Designing a minibinder against a bacterial glutaredoxin

The target is a bacterial glutaredoxin, with the sequence: MLKAMSDHETKSTDTRVVMYTTPWCGYCNAAKRLLGQLGIAYVDHDVSRDVALRQRIADETGWRTVPMIYLDGRFVGGFDDLSALHRRGGLVR

The starting design is a 92-residue minibinder: SEYEKEVKEDLNDMLERLKEAAEEGNEVHIEFLLDDFEQPYIFNSKISPRMAEYVKKRILTVAIKILEDNGYDEIAKEFEKEFLEIIKEIEQ

Modelled complex:
Amino acid sequence: MLKAMSDHETKSTDTRVVMYTTPWCGYCNAAKRLLGQLGIAYVDHDVSRDVALRQRIADETGWRTVPMIYLDGRFVGGFDDLSALHRRGGLVR
Amino acid sequence: SEYEKEVKEDLNDMLERLKEAAEEGNEVHIEFLLDDFEQPYIFNSKISPRMAEYVKKRILTVAIKILEDNGYDEIAKEFEKEFLEIIKEIEQ
């Protein structure tokens, strides 16, 4: 049986965050530090070698820069957006 | 500082990837990398004014040379113009 999943979701209820990053991204590291401090697991997809994936996400969201952050399959934005979500109490474990 | 060491390493990685993309003729990859150079991370991060000037100068010289060496002269000109405009806006 085939099970379709959103590219931006995980199969685990313990892992709510999917992030698309590059190795040279300071704000990506900041996002990882924030999630680590909160005890929130995440999946990290390095798009520096997957141009087609990065282009597809850019087309879907209108967002071309990294990090590209999804929470529960919904696009959040970048680090500033994740940080703002946290301040509103929307990033509880 | 450790943060400035990370910025230097990241810049070197970005330039290496730009060289690879340019040598492969992958223009989409080139454009994404050039967008990344324009990110305020490099200019608005917690780095000294001297380090910021080093990063700016290295991008304007090394990235441009990589593009020109691989036949992307028009892209190099457009990037240089856009990068300088962004720097001007940030420094206001």

All structures and binding effects described here are predicted by computation, and none has been measured in the laboratory.

The first round makes the substitution R17F in helix 1 of the binder, which is predicted to be highly advantageous. Arg17 lies against the target's Trp24 and Arg49 and hydrogen bonds to Ser48, placing one positive charge near another. Phe17 gives up the hydrogen bond but packs against the same residues without a charge. In binder helix 2, Val28 now reaches the target's Gln55 and Phe32 reaches Ala58, so the gain may reflect how this design settles onto the target as much as the ring itself. Phe17 is carried forward.

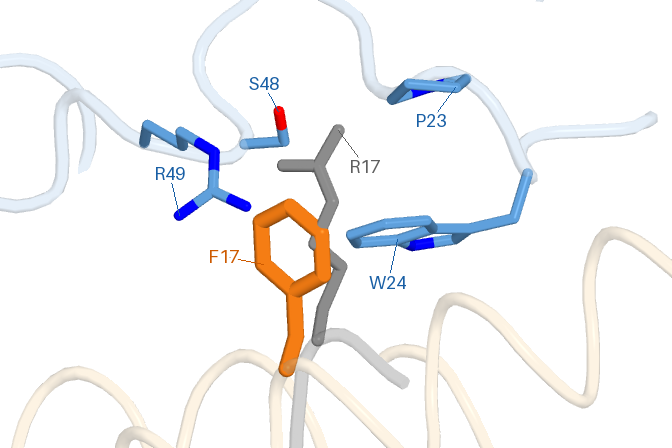
R17F beside target Pro23, Trp24, Ser48 and Arg49, with the old side chain in gray, the new one in orange and target residues in blue. Only one of the repeated predictions is pictured each time, with dashes for its possible hydrogen bonds; a bond that most other predictions lack is treated as absent in the text.

Round 2 combines E9K, D35L and E80K, and the set is predicted to be advantageous. Binder positions 9 and 80 have no steady target contact before or after. In helix 2, Asp35 forms a salt bridge with the target's Arg64, whereas Leu35 packs against it, as arginine's long hydrocarbon stem allows. Binder Phe32 loses contact with Ala58. The new packing or the binder's more positive charge could be responsible, so no one substitution takes the credit. All three are kept.

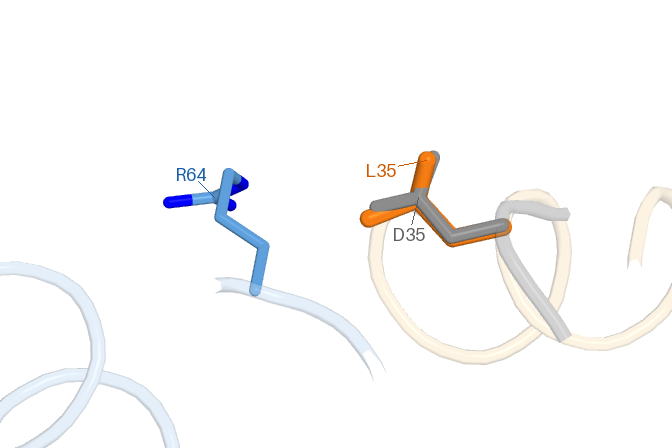
D35L beside target Arg64.

Round 3 introduces P40H in helix 2, a change predicted to be advantageous. Pro40 rests on the target's Tyr27, while His40 only grazes Trp24. Nearby, binder Gln39 gains contact with the target's Thr65, Phe43 takes over from Tyr41 against Gly26, and Phe32 regains Ala58. Proline cannot donate a backbone hydrogen bond and tends to bend a helix, so its removal probably lets this stretch lie better on the target. His40 joins the best design so far.

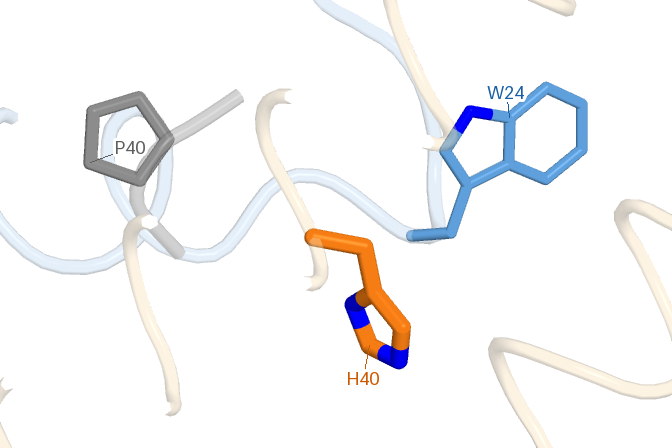
P40H near target Trp24, with the old binder laid onto the new pose.

In round 4, F17D, F32L and D36E together are predicted to be severely damaging. Asp17 forms a salt bridge with the target's Arg49 and still touches Trp24, but leaves Ser48. In helix 2, Phe32 spreads across the target's Val51, Arg54, Gln55, Ala58 and Arg64, whereas the smaller Leu32 reaches only Arg54. Glu36 keeps Asp36's salt bridge to Arg54 but loses its hydrogen bond and packing with Trp24. The lost contacts plausibly outweigh the new charge pair, though the blame cannot be divided. The set is dropped.

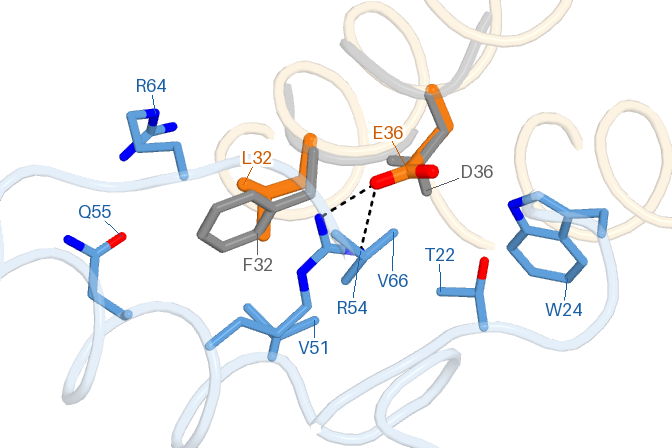
F32L and D36E among target Thr22, Trp24, Val51, Arg54, Gln55, Arg64 and Val66.

Round 5 tries D10Q in helix 1, and it is predicted to be tolerated, with no real gain. Both Asp10 and Gln10 pack against the target's Trp24, which binder Asp13 now also touches. The negative charge at position 10 appears dispensable. The best design so far keeps Asp10.

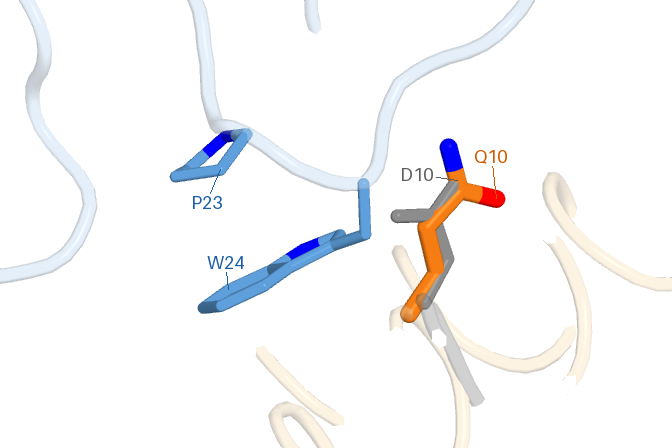
D10Q beside target Pro23 and Trp24.

H40D, in round 6, is predicted to be neutral. Like histidine, aspartate barely brushes the target's Trp24. That such different side chains perform alike supports the idea that the earlier gain here came from removing proline. His40 stays.

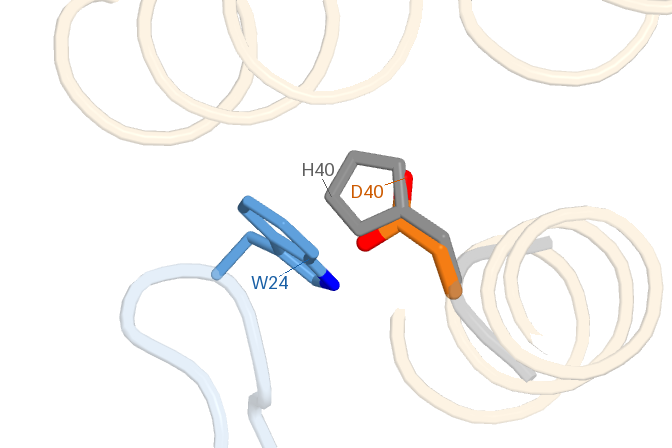
H40D near target Trp24.

Round 7 makes F32W, D36E and F43L, all in helix 2, and the combination is predicted to be very damaging. Trp32 adds a hydrogen bond to the target's Gln55 but loses Val51, and binder Val28 comes away from Gln55. Glu36 retains the hydrogen bond to Trp24 and the salt bridge to Arg54, yet no longer packs on Trp24. Leu43 covers the target's Gly26 and Tyr27 as Phe43 does, and binder Asp13 touches Trp24. A bulkier ring at 32 or a longer acid at 36 may spoil a close fit, but neither is tested alone. None is kept.

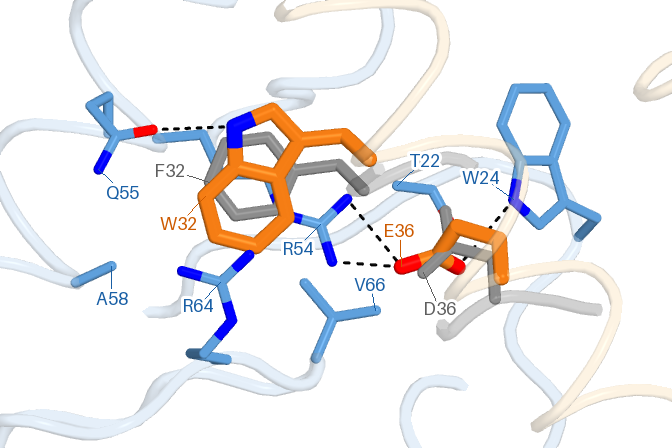
F32W and D36E among target Thr22, Trp24, Arg54, Gln55, Ala58, Arg64 and Val66.

Round 8 tests F17M, which is predicted to be tolerated. Methionine packs against the target's Trp24, Ser48 and Arg49 just as phenylalanine does, and binder Asp13 again meets Trp24. A long, flexible side chain seems able to stand in for the aromatic ring. With nothing gained, Phe17 remains.

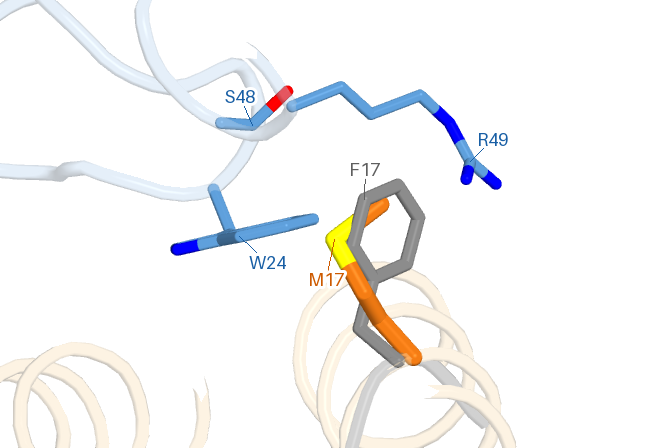
F17M beside target Trp24, Ser48 and Arg49.

For F43E in round 9, the prediction is essentially no change. Glu43 still packs on the target's Gly26 and Tyr27 and adds hydrogen bonds to their backbone. Binder Gln39 moves from Thr65 to Tyr27 and hydrogen bonds to the backbone of Val66, while Asp13 touches Trp24. The new polar contacts may only repay the cost of stripping water from a carboxylate and losing the ring. Phe43 is retained.

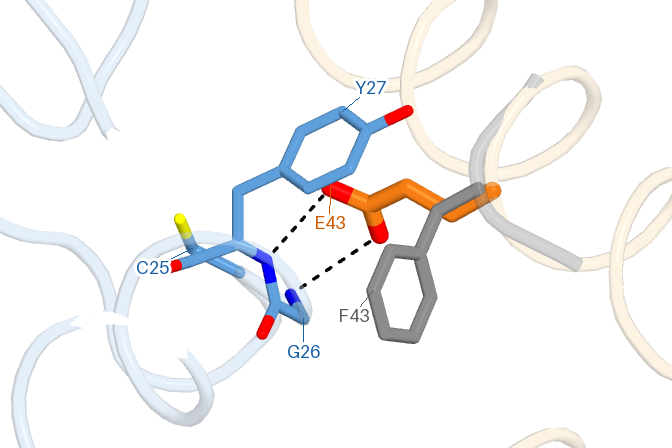
F43E beside target Cys25, Gly26 and Tyr27.

Round 10 brings together L35P, H40Y and F43M, with a strongly damaging predicted effect. Pro35 loses the leucine's contact with the target's Arg64, and binder Gln39 loses Thr65. Tyr40 packs more fully on Trp24 than histidine does, and Met43 keeps Gly26 and Tyr27. A proline within the main binding helix is the likeliest cause, although this round does not isolate it. All three are discarded.

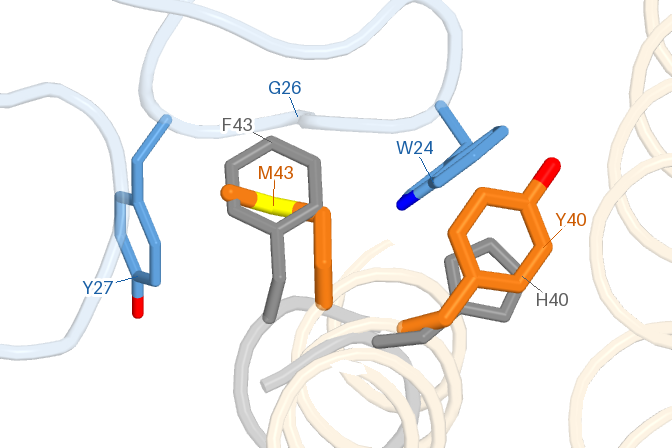
F43M and H40Y beside target Trp24, Gly26 and Tyr27.

Round 11 shortens an acid in helix 2 with E31D, which is predicted to be tolerated. Glu31 has no steady target contact, and Asp31 only skims the target's Arg64. Binder Asp13 also touches Trp24. Position 31 seems too peripheral for this change to matter, and Glu31 stays.

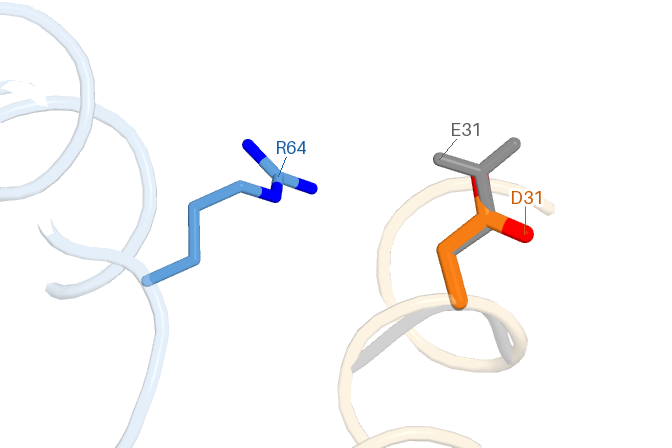
E31D near target Arg64.

In round 12, L35I is predicted to make no appreciable difference. Isoleucine keeps leucine's packing on the target's Arg64 and also reaches Thr65. Either branched hydrocarbon appears to suit this spot, and the extra contact brings no evident benefit. The design keeps Leu35.

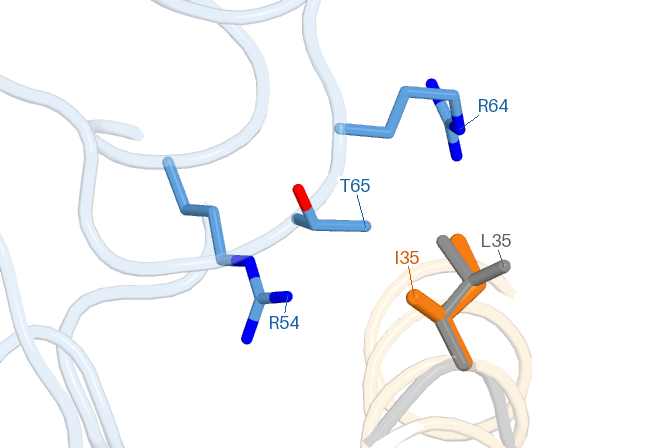
L35I beside target Arg54, Arg64 and Thr65.

K46N in helix 2 is the substitution in round 13, and it is predicted to be neutral. Lys46 and Asn46 each hydrogen bond to the target's Tyr27, suggesting that a polar group serves here whether or not it is charged. Lys46 is left in place.

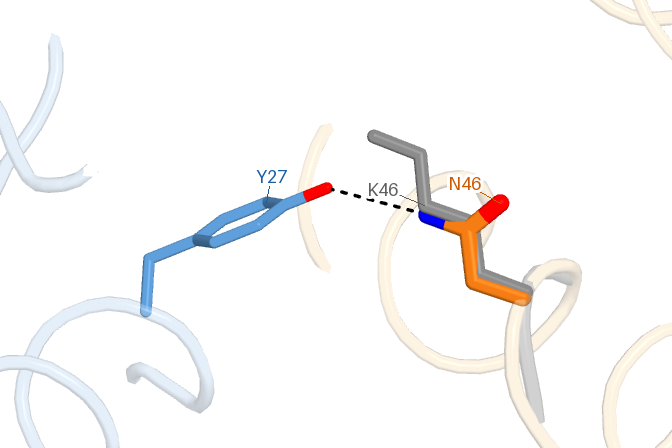
K46N beside target Tyr27.

Round 14 combines D10N, V28T and Q39E, and the trio is predicted to be tolerated. Each new residue resembles the old one in shape and keeps its target partners: Asn10 lies on Trp24, Thr28 on Val51 and Gln55, and Glu39 on Thr65. These contacts seem to depend more on shape than on charge or polarity. The best design so far is unchanged.

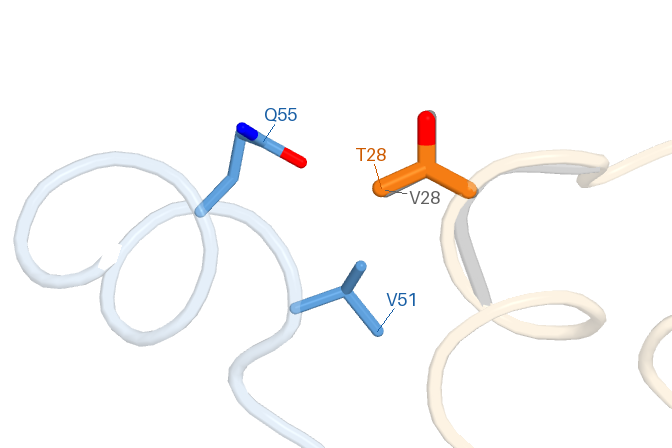
V28T beside target Val51 and Gln55.

Round 15 takes V28T alone, and the predicted effect is again negligible. Threonine replaces one of valine's methyl groups with a hydroxyl and still packs against the target's Val51 and Gln55. The site evidently accepts some polarity in a small, branched side chain. Val28 stays.

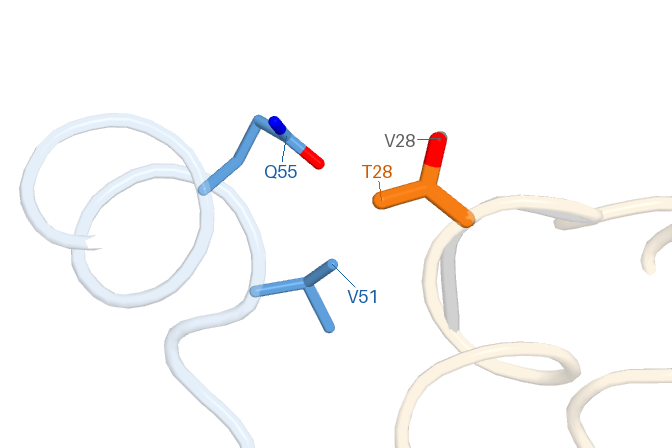
V28T as a single substitution, beside target Val51 and Gln55.

In round 16, F17K, V28T and R58K are predicted to be tolerated as a group. Lys17 keeps the target's Trp24 but stops packing on Ser48 and Arg49, and brings a positive charge close to Arg49. Thr28 behaves as before, and binder position 58, in helix 3, has no steady target contact. The binder also loses Glu20's salt bridge to Arg49, His29's hydrogen bond to the Ser48 backbone and Phe32's contact with Ala58. The contacts do not explain why these losses cost so little. The set is not adopted.

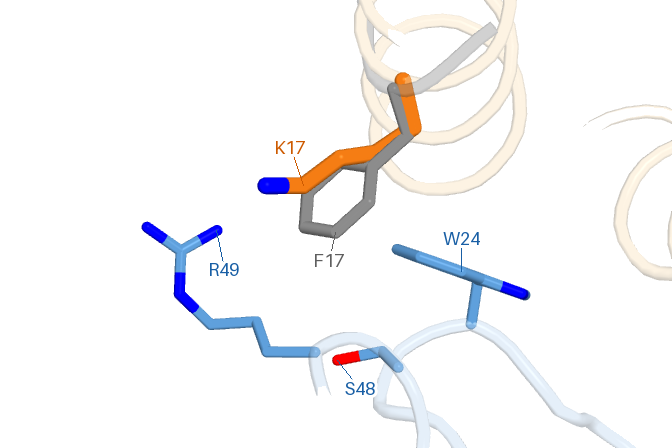
F17K beside target Trp24, Ser48 and Arg49.

Round 17 restores the original arginine with F17R, and the reversal is predicted to be neutral. Arg17 packs on the target's Trp24 and Arg49, despite the like charge, and hydrogen bonds to the Ser48 backbone. Binder Phe32 loses Ala58. The large benefit of the first round therefore does not carry over as a general preference for phenylalanine. Perhaps the substitutions kept since then make the design less dependent on position 17. Phe17 is retained.

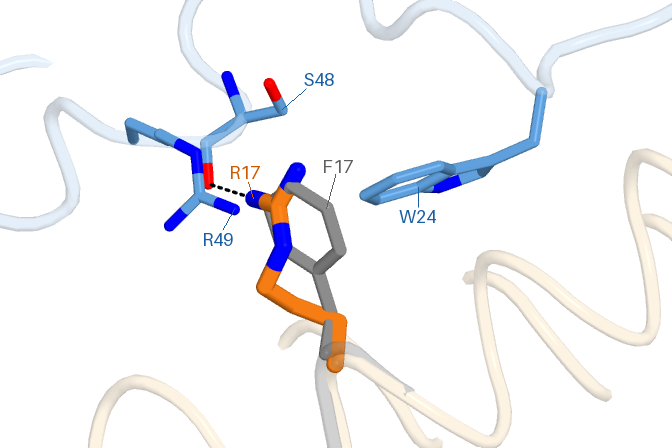
F17R beside target Trp24, Ser48 and Arg49.

Round 18 makes E2A, V28T and I87V, which are predicted to be tolerated without improvement. Binder positions 2 and 87, in helices 1 and 4, make no steady contact with the target in either form. Thr28 preserves the packing on the target's Val51 and Gln55, and Phe32 again slips off Ala58, a contact that appears expendable. None of these is carried forward.

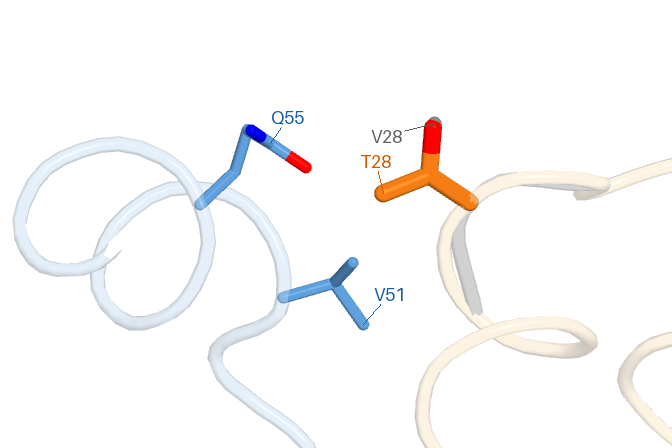
V28T next to target Val51 and Gln55.

Round 19 introduces D10V, L33F and D36L, and together they are predicted to be severely damaging. All three original residues pack on the target's Trp24, and Asp36 also hydrogen bonds to it and pairs with Arg54. The variant has no reliable predicted pose, so its contacts cannot be described. Leucine cannot make Asp36's polar interactions, and a ring at 33 may crowd Trp24, but both explanations are conjecture. The substitutions are rejected.

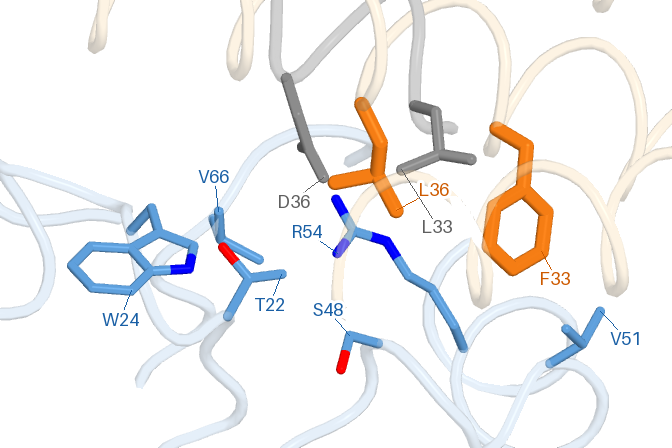
D36L and L33F among target Thr22, Trp24, Ser48, Val51, Arg54 and Val66.

The best design overall is the one reached in round 3, carrying E9K, R17F, D35L, P40H and E80K. It is predicted to bind far better than the starting design, and its interface is modelled with confidence.

Its sequence is: SEYEKEVKKDLNDMLEFLKEAAEEGNEVHIEFLLLDFEQHYIFNSKISPRMAEYVKKRILTVAIKILEDNGYDEIAKEFKKEFLEIIKEIEQ

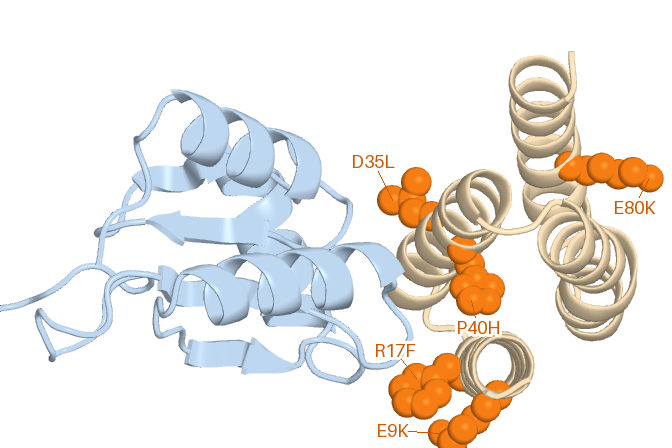
The whole final complex, with the target in pale blue, the binder in pale orange and side chains that differ from the start as orange spheres.

The predictions favor a binder that surrounds the target's Trp24, here with Asp10, Met14, Phe17, Leu33 and Asp36, and lays a helix across the patch around Val51, Arg54, Gln55 and Arg64. Phenylalanine at binder position 32 spans that patch, while aspartate at 36 links Trp24 and Arg54. Every variant altering either is predicted to be much worse, though always alongside other substitutions, so both are best preserved. At position 17, phenylalanine is the choice with a predicted gain behind it, but methionine, arginine and, in combination, lysine also serve in the improved design.

Around this core, the predictions accept valine or threonine at binder position 28, leucine or isoleucine at 35 against the target's Arg64, phenylalanine or glutamate at 43 over Gly26 and Tyr27, and a hydrogen-bonding side chain at 46. Binder Glu20 and His29 add polar contacts to Arg49 and Ser48, although one variant loses them at no evident cost. What the predictions suggest avoiding is proline in the binding helix, at 40 and probably at 35, and trading the close fit at 32 and 36 for a new salt bridge, a new hydrogen bond or more hydrophobic bulk.